# A nanobody against the histone H1-like protein Hc1

The surface we are looking at today was a helical face of the histone H1-like protein Hc1 from Cytophagales, where leucines lay among acidic side chains and lysines. A 116-residue nanobody covered it.

The target sequence: MQICVLKNNEMKKFEELKTLVSSLEEDMDKFYNKQNGAAGTRLRKAMQDMKNLAQEIRTEVQETKNKEA

The starting nanobody: QVQLVESGGGLVQPRGSLRLSCAASGFDSGISRVSWYRQAPGKEREMVSTIFMNSGVTNYSDSVKGRFTISRDNAKNTVYLHMNSLKPEDTAVYYCNARYKDETPWGQGTQVTVSS

Modelled complex:
């Protein structure tokens, strides 16, 4: 297994994904453990952002594979 | 078709402040995130800050954390970069970039010059 050196743009999307995940920790606790409905709304919005970013990454990986083939 | 126009650049003293604007037109929804990039002469374009348009979550490069704030005004379809405590190293052309469906439009840039 070889660790690929990621290009700056690809690393930026991965770092943005990590930021989104980290931003959810407090709202996860507030919604699931403290019954905070507003945190649930924020969770759903962040999941939409995460869904969109994940699709971008999936597409980028596939395009990179196609160019290398 | 989405178009982005940056504005608000100029000449400013060190430790000064500027607010950049990224006005978007030609769309009604579907922008997933907006980012600010900058490029100084002879350097590669680098990411400065990002805002996710659904959640409002923000991200900053280490070089600007604590000094810059990205924000949005959904009623005006505008994203702002509030730059405080400016340094000569912040001198660059600042570009905004959006993710909209299958497009990644860029603005033409706005010059920020920090000098005494």
């Amino acid at each position: 297994m070889q660790i690929c050196v990621l290009k700056n743009n690809e690393m930026k999307k991965f770092e943005e994904l990590k930021t989104l995940v980290s931003s959810l920790e407090e709202d996860m606790d507030k919604f699931y453990n403290k019954q905070n409905g507003a945190a649930g709304t924020r969770l759903r919005k962040a999941m939409q952002d995460m869904k969109n970013l994940a699709q971008e990454i999936r597409t980028e990986v596939q395009e990179t594979k196609n160019k290398e083939a | 078709q989405v178009q982005l126009v940056e504005s608000g650049g100029g000449l400013v003293q060190p430790r000064g402040s500027l607010r950049l604007s990224c006005a978007a037109s030609g769309f009604d929804s579907g922008i997933s995130r907006v980012s600010w990039y900058r490029q100084a002469p002879g350097k590669e374009r680098e990411m400065v800050s990002t805002i996710f348009m659904n959640s409002g979550v923000t991200n900053y490069s280490d070089s600007v954390k604590g000094r810059f704030t990205i924000s949005r005004d959904n009623a005006k379809n505008t994203v702002y970069l509030h730059m405080n405590s400016l340094k000569p190293e912040d001198t660059a052309v600042y570009y905004c970039n959006a993710r909209y469906k299958d497009e990644t439009p860029w603005g033409q840039g706005t010059q920020v010059t920090v000098s005494s």

Residues are numbered sequentially along each chain, not by an antibody scheme. Every structure here was computed, and every effect on binding came from an interface score, not an experiment.

At the outset, the nanobody's CDR2 lay across the target's Leu20, Asp49 and Leu53, while Arg33 in CDR1 paired with the target's Glu16 and Glu56. A script chose the mutations, always applying them to the current lead.

## M53Y/S55L/T58S

The first design, M53Y/S55L/T58S, was inferior to the start by the score. The nanobody's Met53 and Thr58 had only grazed the target, but Ser55 had sat against the target's Lys45 and Ala46 and hydrogen-bonded to Asp49. Leucine has no hydroxyl to offer that carboxylate, a possible cost, although the design could not be placed reliably. The start remained the lead.

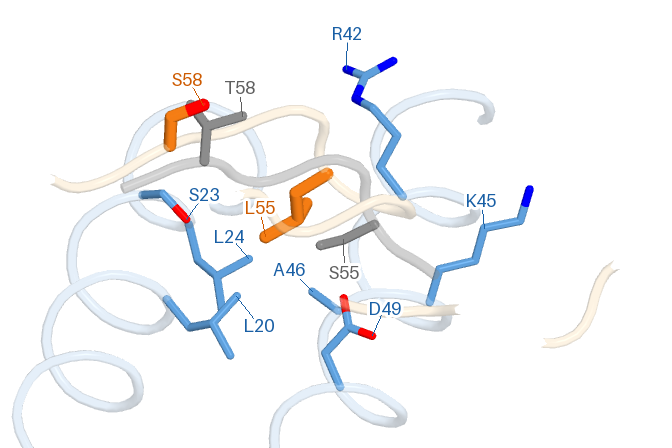
S55L and T58S near the target's Lys45, Ala46 and Asp49, with old side chains gray, new ones orange and target residues blue. Only one of the repeated predictions is pictured each time, with dashes for its possible hydrogen bonds; only those that persist from model to model count as bonds in the text.

## S32R/N59V/R99V

S32R/N59V/R99V was predicted to strengthen binding. In CDR1, Arg32 kept the serine's contact with the target's Asn52 and added a salt bridge to Glu56, just as Val99 in CDR3 gave up the old arginine's bridge to that glutamate. So the charge pairing moved between loops. In CDR2, Val59 settled against the target's Thr19, which asparagine had only brushed. All three mutations went forward, with the credit undivided.

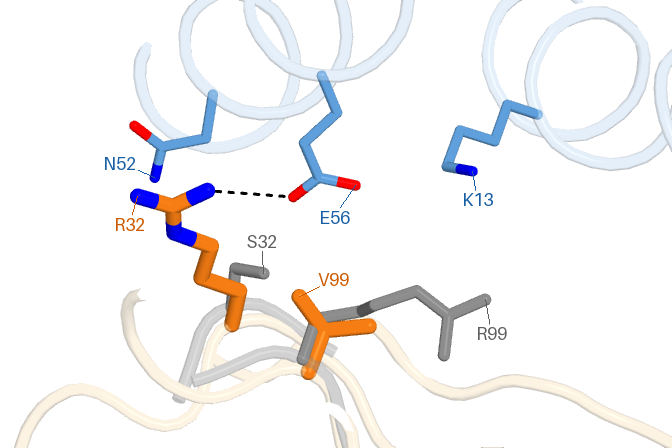
S32R and R99V beside the target's Lys13, Asn52 and Glu56.

## R32T/N54A/V59N

The calculation disfavored R32T/N54A/V59N, and the lead stood. No dependable complex emerged, so we can only consider what was removed: the arginine that reached the target's Glu56, the CDR2 amide that hydrogen-bonded to Asp49, and the valine against Thr19. Any of these losses could have mattered.

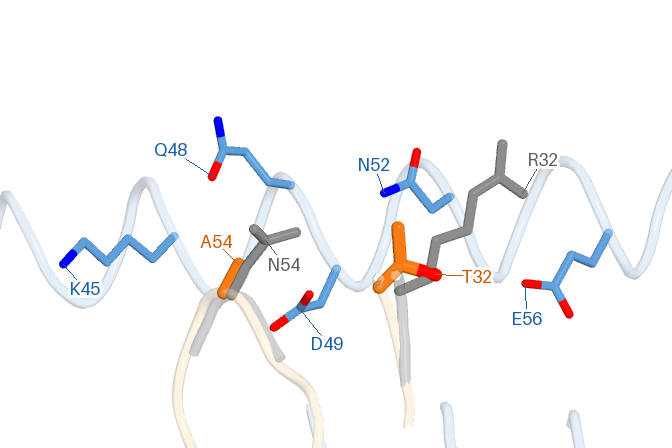
N54A and R32T with the target's Asp49, Asn52 and Glu56.

## F52W/N54Y

With F52W/N54Y, the nanobody was predicted to bind much more tightly. Trp52 retained phenylalanine's contacts with the target's Leu20, Asp49 and Leu53 but left Glu16. Tyr54 exchanged asparagine's hydrogen bond to Asp49 for packing against the target's Lys45 and Gln48.

Why might that help? A broad indole suits a leucine patch, and a tyrosine ring can lie along the hydrocarbon stems of long polar side chains. The pose also shifted: the nanobody's Thr50 let go of Glu16, and its Asn97 gained a hydrogen bond to the target's Lys12. This design became the current lead.

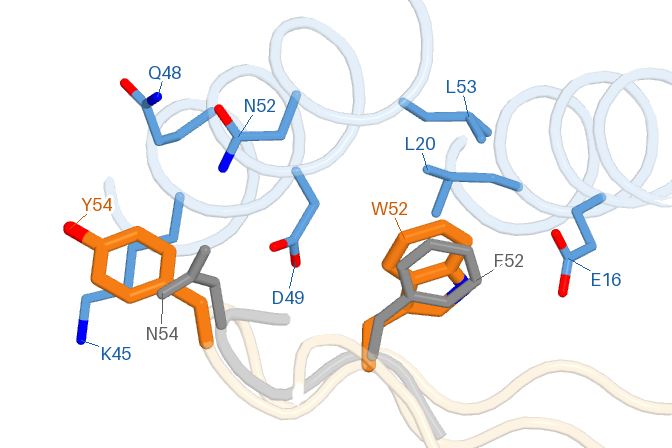
F52W and N54Y among the target's Leu20, Lys45, Gln48, Asp49 and Leu53.

## R33N/S35F/Y54N

R33N/S35F/Y54N was far inferior by the score and was dropped. In CDR1, Asn33 lost arginine's salt bridges to the target's Glu16 and Glu56, and Phe35 skimmed Glu16 just as serine had. Asn54 hydrogen-bonded to the target's Asp49 and the backbone of Lys45, in place of the tyrosine's packing. Notice that those bonds, and a new bridge from the nanobody's Arg32 to Glu16, apparently could not make up the losses.

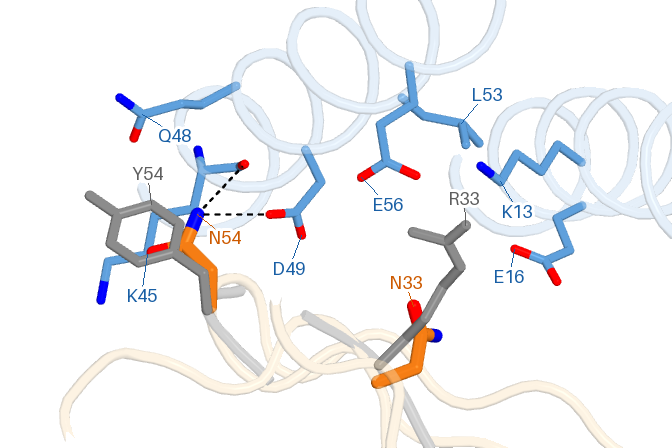
Y54N and R33N near the target's Glu16, Lys45, Asp49 and Glu56.

## S29D/R32T/W52F

Next came S29D/R32T/W52F, predicted to weaken binding greatly. CDR1 position 29 had no lasting contact before or after. Thr32 still met the target's Asn52 but could form no salt bridge with Glu56. Phe52 regained its contact with the target's Glu16 as the pose shifted, and the nanobody's Asn97 lost Lys12. The missing charge and the smaller ring were both plausible causes. We kept the lead.

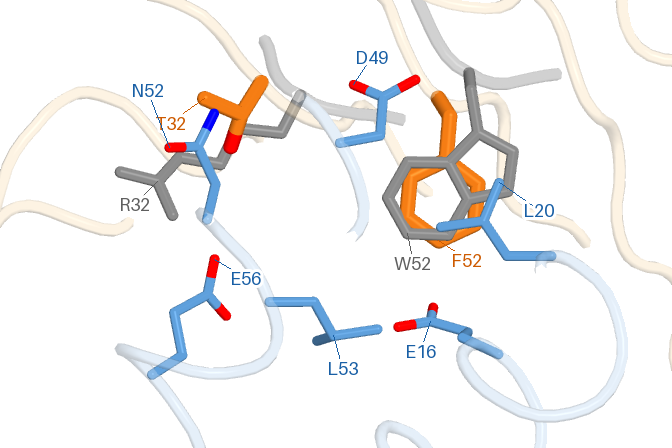
W52F and R32T with the target's Glu16, Leu20, Leu53 and Glu56.

## R32G/S35H/V59F

R32G/S35H/V59F was strongly disfavored by the calculation and went no further. Gly32 lost hold of the target's Asn52 and Glu56, while His35 stayed marginal. Phe59 actually covered more than valine had, extending from the target's Thr19 to Leu20 and Ser23. That extra packing seemingly failed to offset the missing arginine and the loss of the nanobody's Tyr37 and Asn97 contacts with Lys12.

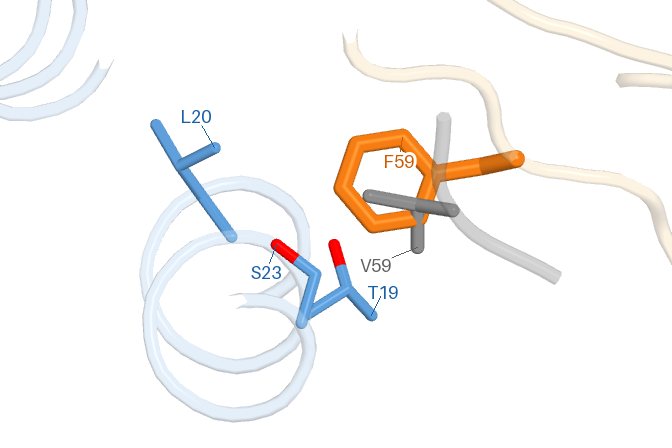
V59F beside the target's Thr19, Leu20 and Ser23.

## R33S/S55M/T58S

The R33S/S55M/T58S design was predicted to bind far more weakly, leaving the lead in place. Its position on the target was uncertain. Serine at 33 lacked the charge that had paired with the target's Glu16 and Glu56, and methionine at 55 lacked the hydroxyl suited to Asp49. The nanobody's Thr58 had been peripheral, making the other two the likelier causes.

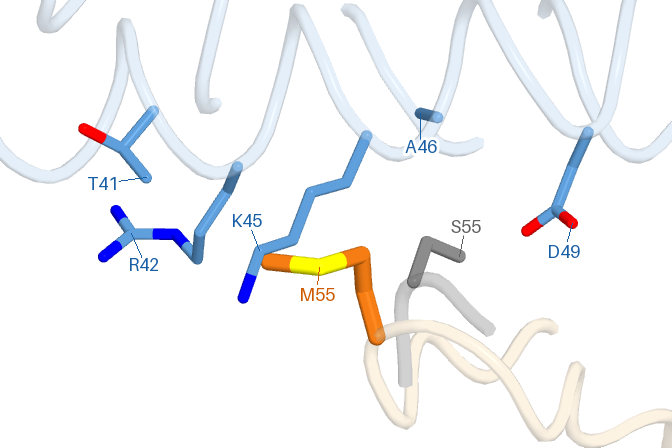
S55M, overlaid on the lead's pose, near the target's Lys45, Ala46 and Asp49.

## R32N/R33L/W52N

By the score, R32N/R33L/W52N was far inferior, and it too was set aside. Both CDR1 charges facing the target's glutamates were gone, and a small polar amide replaced the indole over Leu20 and Leu53. Without a trustworthy pose, we could not separate the electrostatic cost from the hydrophobic one.

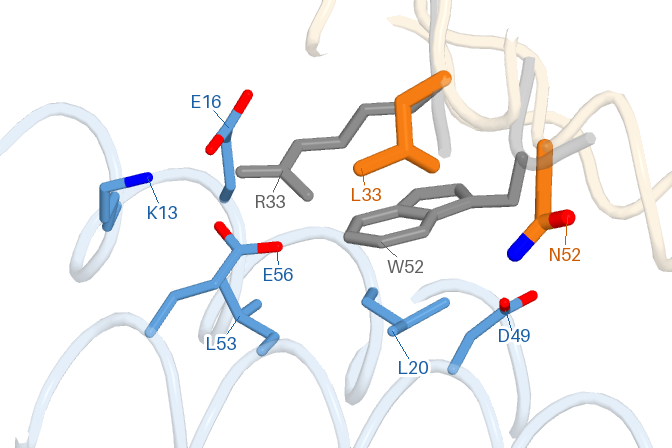
R33L and W52N, overlaid on the lead's pose, with the target's Glu16, Leu20, Leu53 and Glu56.

## D28T/D102R/T104S

The calculation favored D28T/D102R/T104S. None of the three original residues had held a steady contact. Now Arg102 in CDR3 formed a salt bridge with the target's Glu63, which an aspartate would tend to repel. Thr28 stayed clear of the target, and Ser104 only grazed its Lys12. The new bridge was the most visible explanation, though removing two negative charges might also have helped. All three mutations entered the current lead.

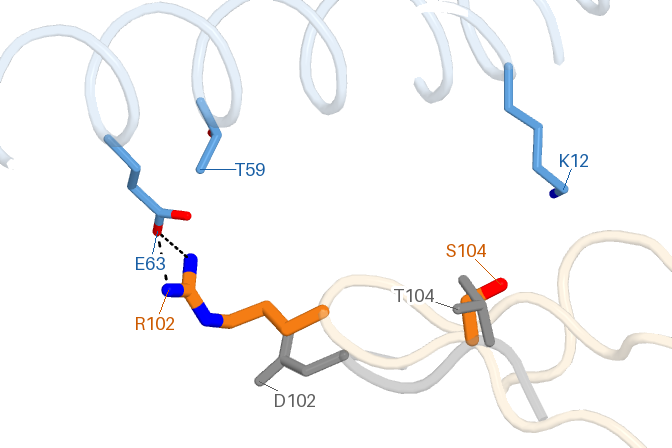
D102R and T104S near the target's Lys12, Thr59 and Glu63.

## S55V/V99T

S55V/V99T was predicted to weaken binding sharply and was not kept. The nanobody's Val99 had made only glancing contacts, whereas Ser55 had been tucked against the target's Lys45 and Ala46, bonded to Asp49. A branched, nonpolar side chain probably fitted that spot poorly, but no reliable complex was available to show it.

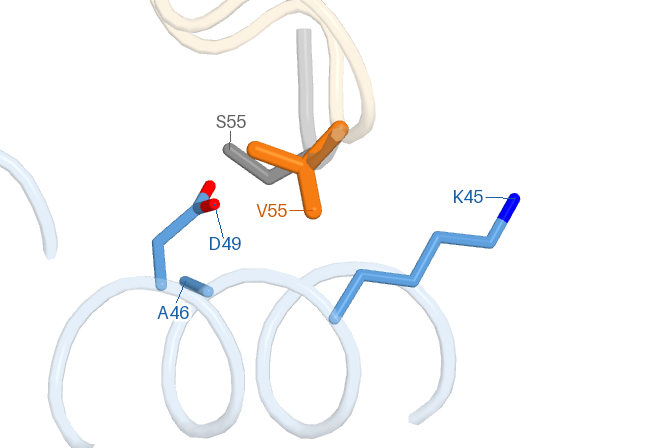
S55V, overlaid on the lead's pose, beside the target's Lys45, Ala46 and Asp49.

## S35N/T58G/R102S

The current lead was far superior to S35N/T58G/R102S by the score, and stayed. Ser102 lost the salt bridge to the target's Glu63. Asn35 remained marginal, and Gly58 gave up a faint touch on the target's Ser23. Elsewhere, the nanobody's Asn97 and Trp106 released Lys12. This fitted a useful role for Arg102, although the glycine might also have loosened CDR2.

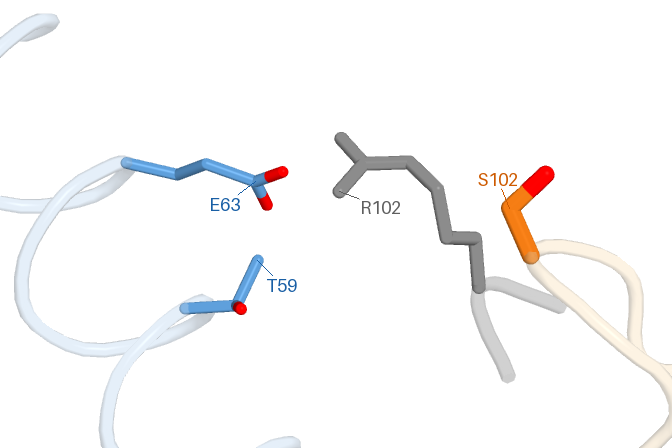
R102S with the target's Thr59 and Glu63.

## R32N/W52F/Y54A

For R32N/W52F/Y54A, the prediction was much weaker binding. Asn32 hydrogen-bonded to the target's Asn52 but gave up Glu56. Phe52 still covered the target's leucines, while Ala54 left Lys45 and Gln48 and made a backbone hydrogen bond to Asp49. The pose moved, and even the untouched Arg102 lost its partner, Glu63, suggesting that mutations in one loop could unseat another. The lead was unchanged.

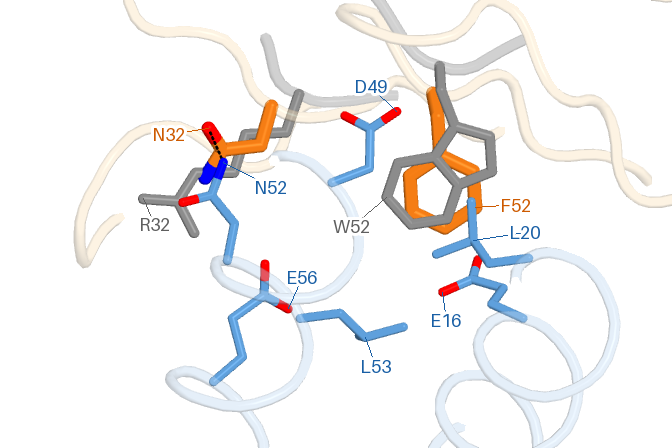
W52F and R32N among the target's Leu20, Asn52, Leu53 and Glu56.

## R32G/Y54K/S55F

R32G/Y54K/S55F was heavily disfavored by the calculation and discarded. The model found no convincing placement. Beyond deleting the arginine that paired with the target's Glu56, this design put a positive charge near the target's Lys45 and a bulky ring where serine had bonded to Asp49. Repulsion and crowding were both possible.

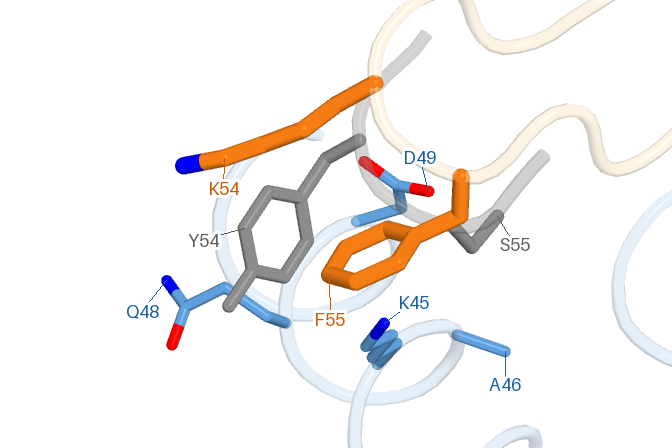
S55F and Y54K, overlaid on the lead's pose, near the target's Lys45, Gln48 and Asp49.

## R32T/Y54A/V59N

With R32T/Y54A/V59N, binding was predicted to weaken substantially, so the lead held. Here too the pose was unresolved. The nanobody's Val59 had by now only brushed the target's Thr19 and Ser23, which pointed toward the other losses: the salt bridge to Glu56 and the ring against Lys45 and Gln48.

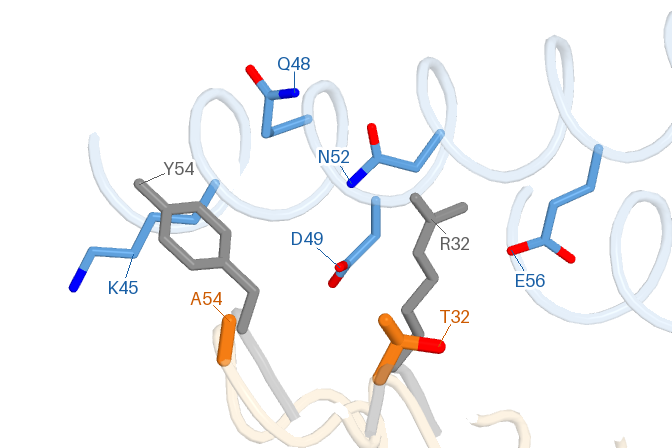
R32T and Y54A, overlaid on the lead's pose, with the target's Lys45, Gln48, Asn52 and Glu56.

## R32N/W52F/S55Y

R32N/W52F/S55Y was far inferior by the score and was not adopted. Tyr55 kept the backbone bond to the target's Asp49, lay against Ser23, Leu24, Arg42 and Ala46, and hydrogen-bonded to Asp27 and the backbone of Ser23. So a large residue could fit here, in a shifted pose. But Asn32 lacked the bridge to Glu56, Phe52 offered the leucines a smaller ring, and the nanobody's Arg102 and Asn97 lost Glu63 and Lys12. Whether the tyrosine itself helped or hurt remained open.

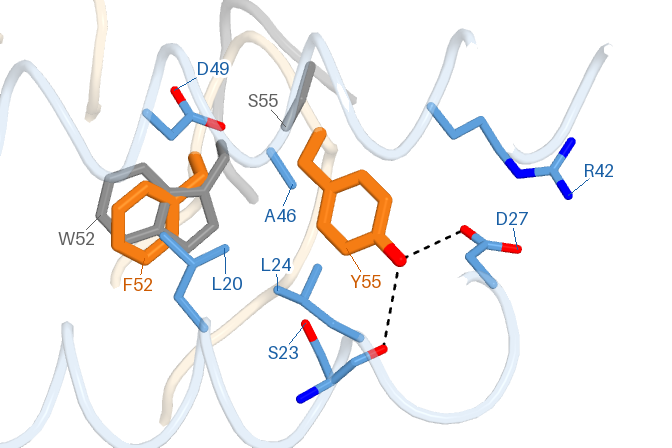
S55Y and W52F among the target's Leu20, Ser23, Leu24, Asp27, Arg42 and Asp49.

## What this target wants

The best design overall carried D28T/S32R/F52W/N54Y/N59V/R99V/D102R/T104S. It was predicted to bind far more tightly than the start, with a confidently modelled interface.

Its sequence: QVQLVESGGGLVQPRGSLRLSCAASGFTSGIRRVSWYRQAPGKEREMVSTIWMYSGVTVYSDSVKGRFTISRDNAKNTVYLHMNSLKPEDTAVYYCNAVYKRESPWGQGTQVTVSS

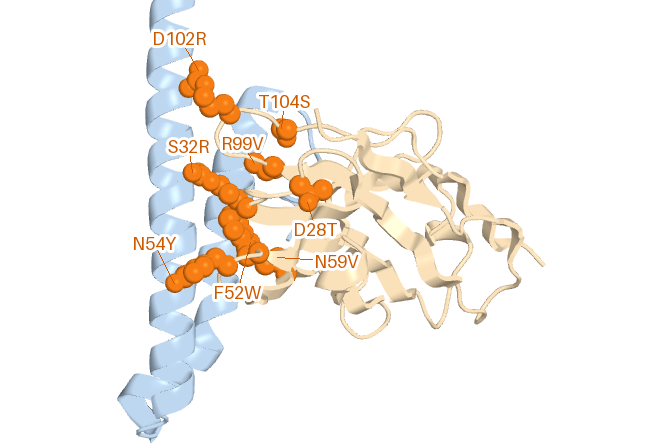
The whole final complex, with the target pale blue, the nanobody pale orange and side chains that differ from the start as orange spheres.

So what should we take away, remembering that no mutation was tried alone? The predictions favored arginines facing the target's glutamates: Arg32 at Glu56, Arg33 at Glu16 and Glu56 despite the nearby Lys13, and Arg102 at Glu63. In CDR2 they favored large aromatics, Trp52 over the target's Leu20 and Leu53 and Tyr54 along Lys45 and Gln48, next to a small hydrogen-bonding Ser55 at Asp49.

Unmutated nanobody residues completed the modelled interface. Val57 met the target's Leu20, Asn97 bonded to Lys12, and framework residues Tyr37 and Trp106 lay against Leu6 and Lys12. The framework's Arg45 and Met47 paired backbone to backbone with the target's Leu6 and Cys4.

The calculation disfavored designs that removed those arginines, shrank the aromatics or replaced Ser55, even when they gained contacts elsewhere.